The target was the probable septum site-determining protein MinC from Pyramidobacter.

Target sequence: MELASQKKEISFKGRGTSVCVAFEGAILPGISDVLRELRDAGSMVTGHQIVFDFKKLQVPRNWLLDLLRDVIFPMNLSVSLWNAEEPSTKENLASLGFKVDGSERPMVTQGTLKIVSIPLRGGQALQHDGDVLMLGDLHHGAEINATGSIIVLGAIQGQVHAGCNGDNSASVITLSYQTNQLRIGSMISNAMEPGASPWWGKPVRIVVEGGVFVASDISWEK

Starting minibinder sequence: MIILDLGGGRTLTLRRISENRLEILYKSPNPADNYFILIEKDEEFVDIKIYNQQLPPTIKRFRRQ

Backbone model:
């Protein structure tokens, strides 16, 4: 005979290839308790997509960060969906970039973003199949070639080639346009005078429209 | 807030929360290729935190200047 006094706080339900981890109690458990319960569940949760269902609980932002750091990371969990009914929890999840509520979503792997958080120096070149997001400056002499779009949250002073497999629909985005060595798909901009462009030093999105480069201002909401 | 359409169901959203906090969201049709990037700074450092549904937090600290 099992005494059922404590097994009601976290439940596990299979849903196809996913497991729903639901918080059934009235009190949000401590992160160490969540970790213990998930470890005890073992292969039921590892190797599957996870749905976290917070029900009506208020879940603080720091608790969610603790969950990422102390549970999700150590156990290599893949979370496909976050469910919550409490508005403050929905807001905390949304503010951290998570989608709340909706259909169970199986994992699909295609295309990858390359995030570069270290500045590229002269002589360094990056080649990537997909989009590139550079969190810093692309210095003179450095190069990024991507089959997708290139976003530099900083100055572009080096060379960029978006859509380098011939995709003219790719875009180049920068917070400070400072190069005359820009290519999108099959289009080359090296005939333009540096500094003479009305967009020099400005935050712009550059695309190819009608066989010509078109730049548009991406300043914060006007 | 800036929302940039990258084509193919991919978008990049930049949201400045304060002078010292920038949040970046990259969305794609593949949820495993969604990223949330939290950039927070003070007078000496910039901290970058990167979230993905399959990845632990990536936290990097860089000295300003």
């Amino acid at each position: 005979m099992e005494l059922a006094s404590q097994k009601k706080e976290i439940s596990f339900k299979g849903r196809g290839t996913s497991v729903c981890v639901a918080f059934e109690g009235a009190i949000l458990p401590g992160i160490s308790d969540v970790l213990r319960e998930l470890r005890d569940a073992g292969s039921m949760v590892t190797g599957h997509q996870i749905v976290f269902d917070f029900k009506k609980l208020q879940v603080p932002r720091n608790w969610l960060l603790d969950l990422l750091r102390d549970v999700i990371f150590p156990m290599n969990l893949s979370v496909s969906l976050w469910n919550a009914e409490e508005p403050s929890t929905k807001e905390n999840l949304a503010s951290l970039g998570f989608k709340v509520d909706g259909s169970e979503r199986p994992m699909v792997t295609q295309g990858t973003l390359k995030i570069v958080s270290i500045p590229l120096r002269g002589g360094q070149a990056l080649q990537h199949d997909g989009d590139v997001l550079m969190l810093g400056d692309l210095h003179h002499g450095a190069e990024i070639n991507a089959t997708g779009s290139i976003i530099v949250l900083g100055a572009i002073q080096g060379q960029v080639h978006a859509g380098c497999n011939g995709d003219n629909s790719a875009s180049v985005i920068t917070l400070s346009y400072q190069t005359n060595q820009l290519r999108i798909g099959s289009m080359i901009s090296n005939a333009m005078e540096p500094g003479a462009s009305p967009w020099w030093g400005k935050p712009v999105r550059i695309v190819v429209e009608g066989g010509v480069f078109v730049a548009s201002d991406i300043s914060w909401e006007k | 807030m800036i929302i940039l359409d990258l084509g193919g169901g991919r978008t990049l959203t930049l949201r400045r929360i304060s002078e010292n906090r920038l949040e970046i969201l990259y969305k794609s049709p593949n949820p495993a290729d969604n990223y949330f990037i939290l950039i927070e700074k003070d007078e000496e450092f910039v901290d970058i935190k990167i979230y993905n549904q399959q990845l632990p937090p990536t936290i990097k600290r860089f000295r300003r200047q």

All structures and outcomes described here were computed from predictions of the binding interface, rather than measured.

If the binder took on R16W, L25A, Y26A and Q53K, its engagement with the target was predicted to be severely impaired. In the starting design, which served as the baseline, R16 lay against target W220, while Y26 touched target L113 and hydrogen-bonded to D131. L25 and Q53 had no steady partners. The variant could not be placed reliably on the target. Removing the Y26 ring and hydroxyl was a plausible cause, although this step did not isolate it.

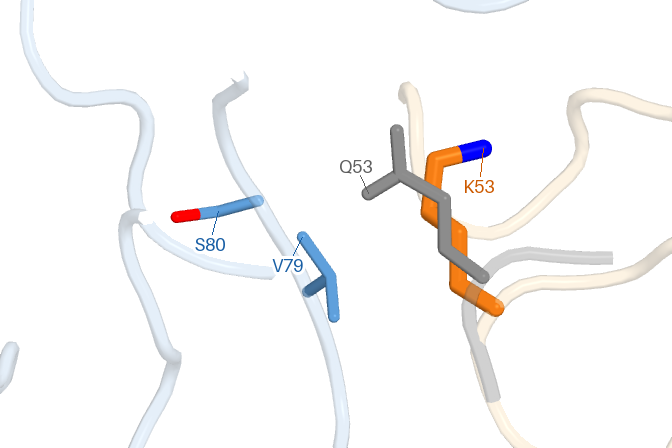
Q53K overlaid on the baseline pose near target V79 and S80, with the old side chain in gray, the new one in orange and target residues in blue. These views use one predicted model apiece and draw its polar contacts as dashes; a bond that most other predictions lack is treated as absent in the text.

For the R15E variant, the predicted strength of binding shrank. Both arginine and glutamate at this second-strand position only grazed target W220, so the local contacts explained little. The charge reversal came with a shifted pose, however, in which binder I37 lost its packing against target I115.

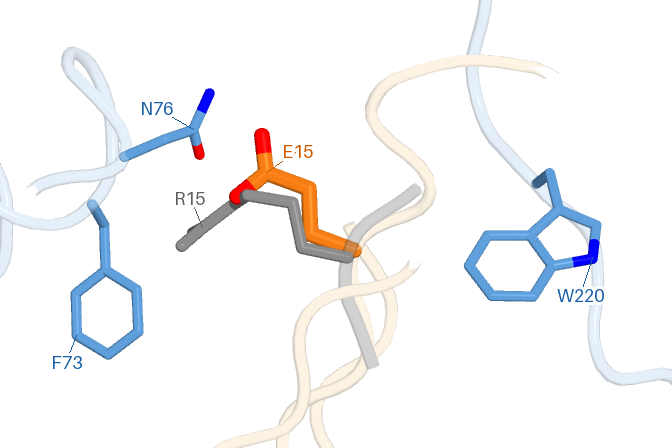
R15E shown in the variant's pose, with target F73, N76 and W220.

Together, Y26I, N30D, Q53S and P56N greatly weakened the modelled interaction with the target. No dependable pose emerged. Of the replaced residues, only Y26 in the third strand had held steady contacts; the others lay in loops. Isoleucine could not supply its hydrogen bond to target D131, which again suggested a role for the tyrosine, though altered loop geometry might also have contributed.

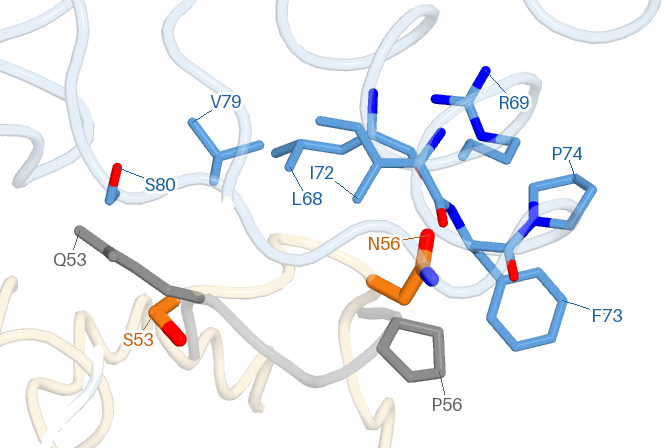
Q53S and P56N overlaid on the baseline pose, near target R69, F73, P74, V79 and S80.

With D33E, the binder was expected to bind the target less avidly. The loop aspartate had rested against target G111 and T112 and hydrogen-bonded to the backbone of L113. Glutamate kept the packing but bonded to T112 instead, and the pose moved. Since the charge was unchanged, the extra methylene probably suited this site less well.

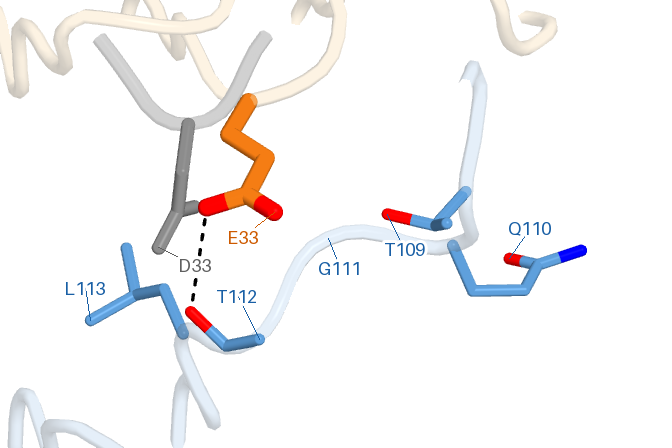
D33E beside the target segment from T109 to L113.

When the binder took on L6V, L12M, D33S and I37V, its predicted engagement was greatly impaired. In the baseline, L6 and L12 both met target I151, I37 met I115, and D33 bonded to the L113 backbone. The variant had no trustworthy placement. Shortening several side chains at once may have loosened the fit, but no single replacement could be blamed.

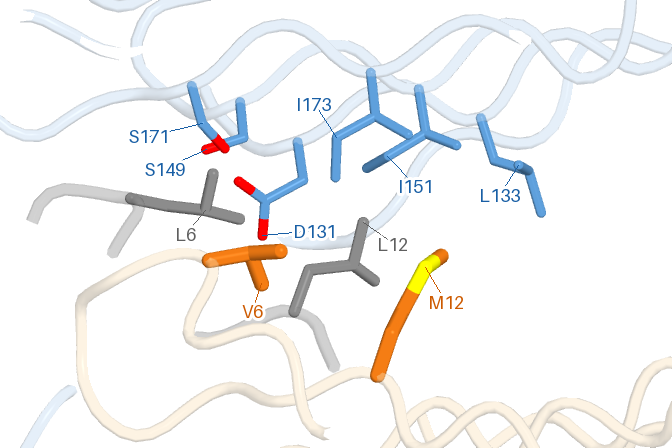
L6V and L12M among target L133, S149, I151 and I173.

For the R10L variant, the computed strength of binding fell. R10, in the second strand, had formed a salt bridge with target D131, whereas leucine scarcely reached that residue and the pose shifted. A hydrocarbon side chain offers a carboxylate neither an opposite charge nor a hydrogen bond, which probably accounted for the loss.

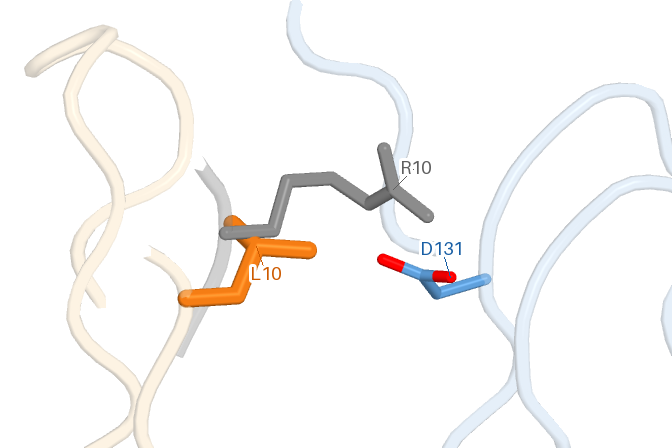
R10L next to target D131.

The replacement L6Q sharply weakened the predicted interaction. Leucine in the first strand had packed against target I151, and with glutamine the binder could not be positioned with any certainty. The likely reason was that a polar amide is costly to bury against a hydrophobic side chain that cannot satisfy its hydrogen bonds.

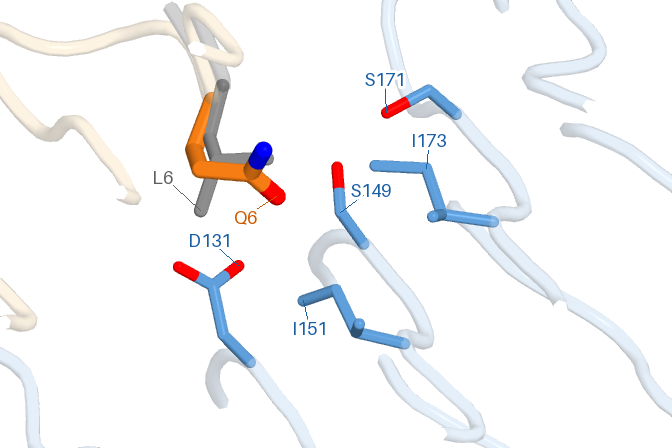
L6Q overlaid on the baseline pose, near target S149, I151, S171 and I173.

With I3T, the binder was predicted to bind the target far more avidly, and this variant became the baseline. Neither residue at this first-strand position made a steady target contact, so direct interactions did not explain the gain. The pose shifted: binder L4 gained packing against target I218, and binder N34 a hydrogen bond to the backbone of target G97. Binder R21 also came near the like charge of target R69. Threonine, which is polar yet well suited to strands, may have acted indirectly on how the binder settled.

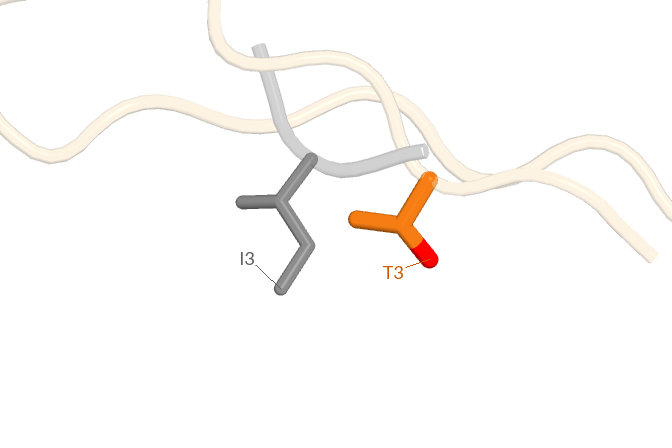
I3T on the binder, with no target residue near enough to be drawn.

If this new baseline took on L6F, L14Y, D33R and I37L, its engagement was expected to be severely impaired. L6 had contacted target S149 and I151, L14 had met L153 and W220, D33 had bonded to the T112 backbone, and I37 had covered I115. No reliable complex was obtained. Bulkier or differently branched side chains may have crowded these sites, although their effects could not be separated from the charge reversal.

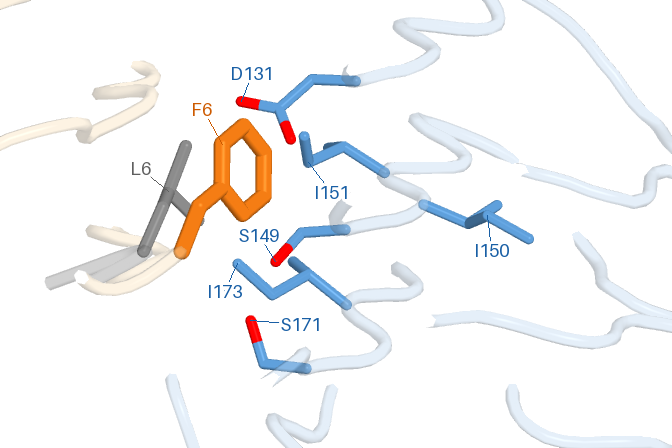
L6F overlaid on the baseline pose, near target D131, S149, I151 and I173.

For the F62K variant, the predicted strength of binding persisted at about the same level, and the baseline was retained. Phenylalanine in the sixth strand had lain against target S117 and I118. Lysine gave up I118 but stayed against S117 and hydrogen-bonded to its backbone, apparently an even exchange of nonpolar for polar contact.

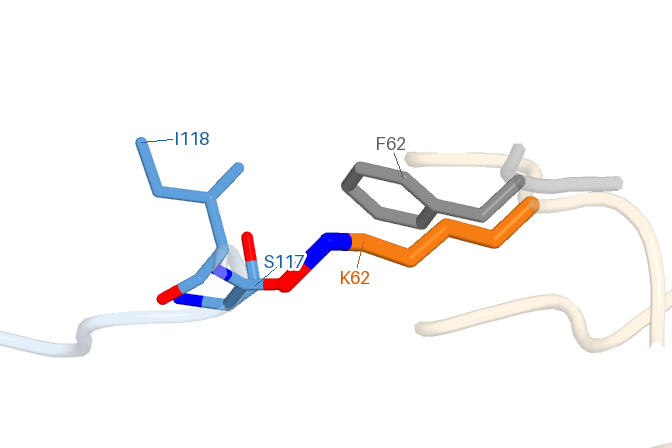
F62K alongside target S117 and I118.

The replacement Y35I left the modelled interaction essentially alone and was not carried forward. The fourth-strand tyrosine had spanned target L113 and I115, while isoleucine reached only L113. Elsewhere, binder I24 traded target L153 for L133, binder L25 met target G97, and binder D5 gained a backbone hydrogen bond to target S171. These adjustments may have offset the missing ring.

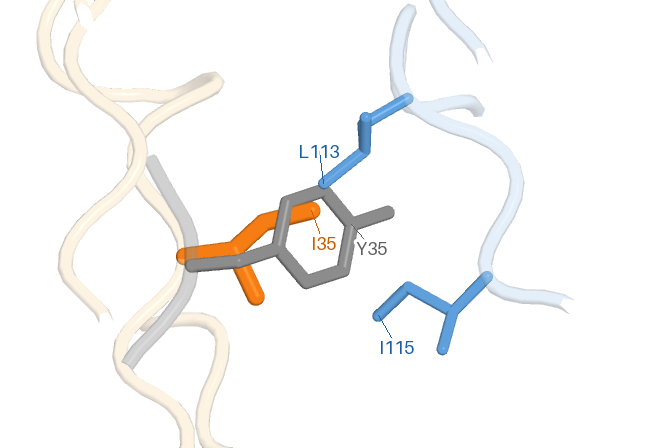
Y35I with target L113 and I115.

With I24V, the binder was expected to bind much as before, and the baseline stayed unchanged. Isoleucine in the third strand had packed against target L153; valine, one carbon smaller, only brushed L133 and L153. That packing therefore seemed to contribute little.

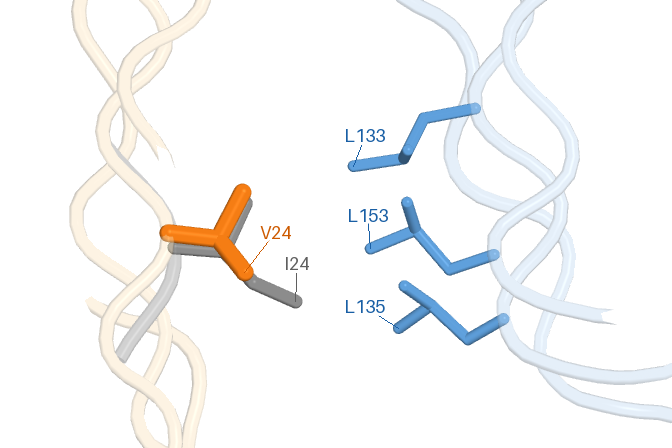
I24V near target L133, L135 and L153.

When the binder took on D5E, K49H, Q53K and Q54N, its computed engagement was impaired. E5 kept the backbone hydrogen bond to target R205, but H49 lost the lysine's packing on target F73. In the baseline's loop, Q53 had bonded to the backbone of target S80 and K99, and Q54 to that of M107; their replacements made little or no contact. Binder N34 and L38 also lost target G97 and R69, respectively. The decline plausibly reflected these losses together.

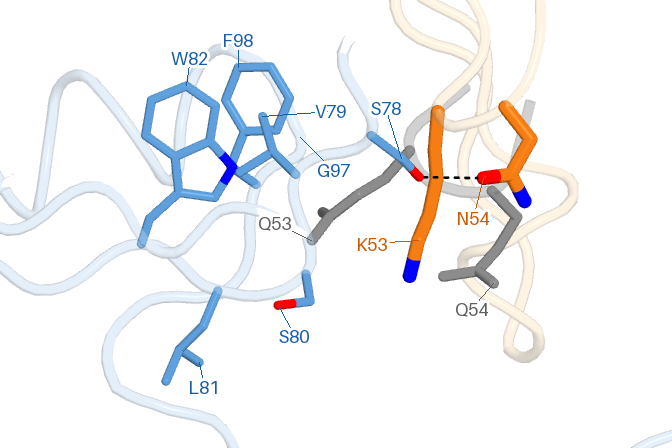
Q53K and Q54N near target S78 to W82, G97 and F98.

For the L4R variant, the predicted strength of binding shrank drastically. L4, in the first strand, had sat against target I173 and I218, and the variant yielded no credible pose. Arginine presumably brought a long, charged side chain into a hydrophobic patch, with possible repulsion from nearby target R205.

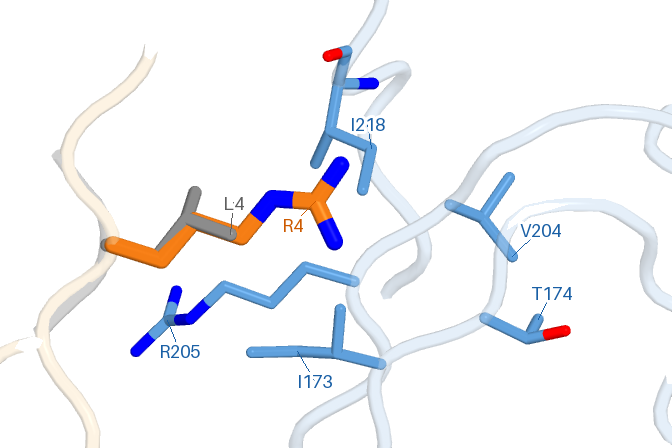
L4R overlaid on the baseline pose, among target I173, V204, R205 and I218.

On its own, I37A weakened the predicted interaction. Alanine in the fourth strand hardly reached target I115, which isoleucine had covered. Binder L12 and I39 gained contacts with target L133 and L135, but binder L4, I24 and K60 lost theirs with target I218, L153 and S117. A substantial hydrophobic side chain here appeared to help seat the wider interface.

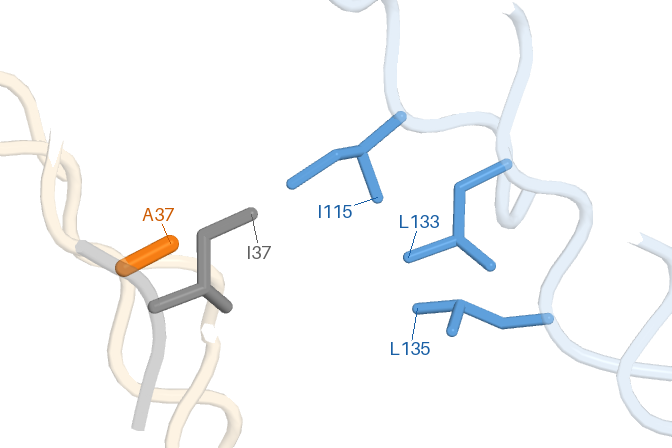
I37A facing target I115, L133 and L135.

With R10E, L14A, R21H and E23S, the binder was predicted to bind far less avidly. Its position on the target could not be established. R10E put a negative charge where arginine had paired with target D131, and L14A removed most of a side chain that had met target L153 and W220. Either could have outweighed any relief of repulsion between binder R21 and target R69. E23 had also touched target L65, and the individual contributions remained unresolved.

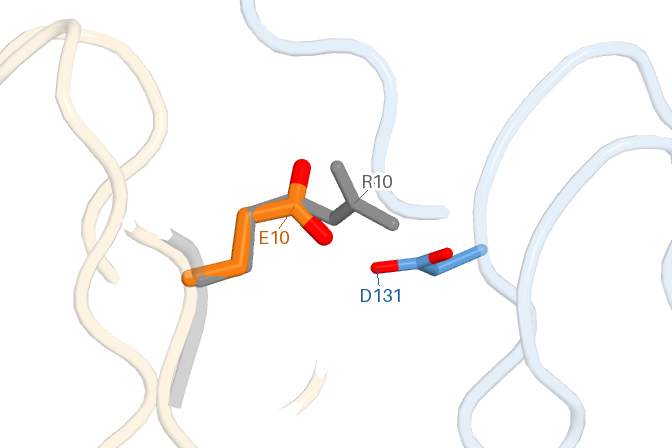
R10E overlaid on the baseline pose, beside target D131.

For the K49D variant, the computed strength of binding held roughly steady, and the replacement was not adopted. Aspartate in the fifth strand lay against target F73 as lysine had, while binder P31 gained a contact with target K99. The sign of the charge seemed to matter little at this position.

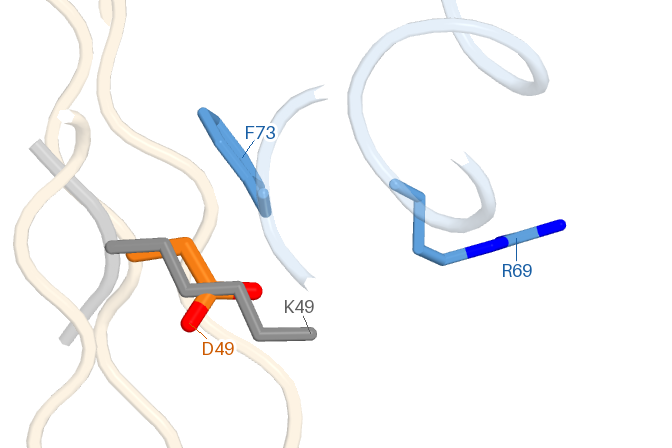
K49D with target R69 and F73.

In combination, E23W, K27M, S28A and F62K strengthened the predicted interaction, and all were retained. Whereas E23 in the third strand had touched only target L65, tryptophan spread across L65, L68, R69 and F73, a helical surface suited to a broad aromatic ring. M27 made only glancing contacts, A28 had no steady partner, and K62 bonded to the backbone of target S117. Binder I17, L25 and P31 gained packing on target R69, L65 and S95, while binder I24, N34 and P57 lost contacts with target L153, G97 and F73. Since F62K alone had been neutral, W23 offered a plausible explanation, but no variant isolated it and the gain belonged to the group.

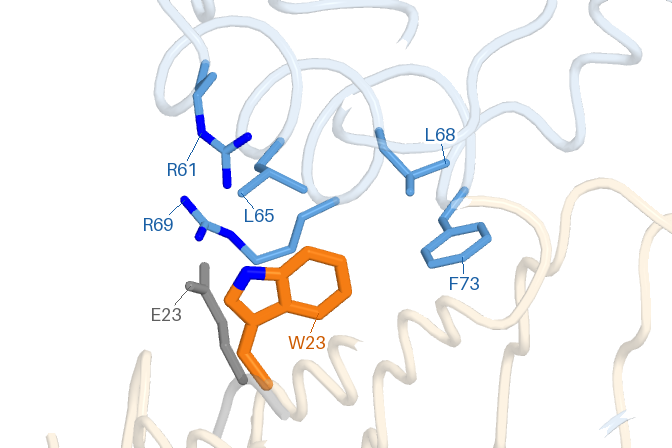
E23W with target R61, L65, L68, R69 and F73.

The best design overall thus carried I3T, E23W, K27M, S28A and F62K, and was predicted to bind far better than the starting design, with a confidently modelled interface.

Final sequence: MITLDLGGGRTLTLRRISENRLWILYMAPNPADNYFILIEKDEEFVDIKIYNQQLPPTIKRKRRQ

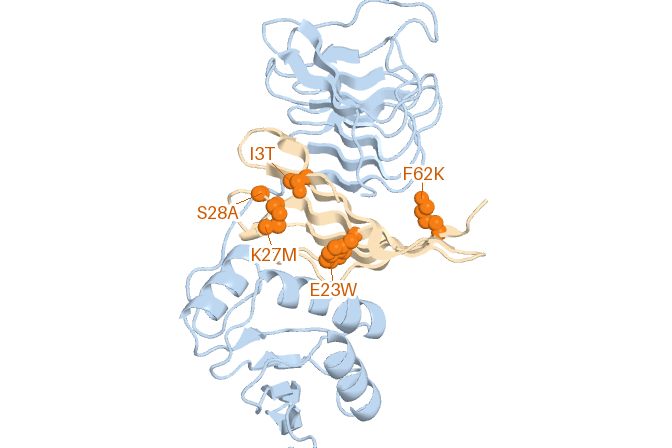
The whole final complex, with the target in pale blue, the binder in pale orange and side chains that differ from the start as orange spheres.

Taken together, the predictions favored a binder whose strands presented well-fitted hydrophobic side chains to the target's strands: L4 against target I173 and I218, L6 and L12 against I151, L14 against L153 and W220, and I37 against I115. Single replacements supported this most directly at binder positions 4, 6 and 37. Among polar residues, they favored arginine at binder position 10 to pair with target D131, aspartate over glutamate at 33, and threonine at 3 despite its lack of steady contact. Tyrosine at binder position 26, bonding to target D131, and tryptophan at 23, covering the target's helical surface, were supported only by combined replacements, as were the loop glutamines at 53 and 54.

Binder positions 24, 35, 49 and 62 tolerated the replacements tested singly there. The changes to avoid, on these predictions, were charged or polar side chains at positions 4 and 6, truncation at 37, loss of the positive charge at 10, and charge reversal at 15.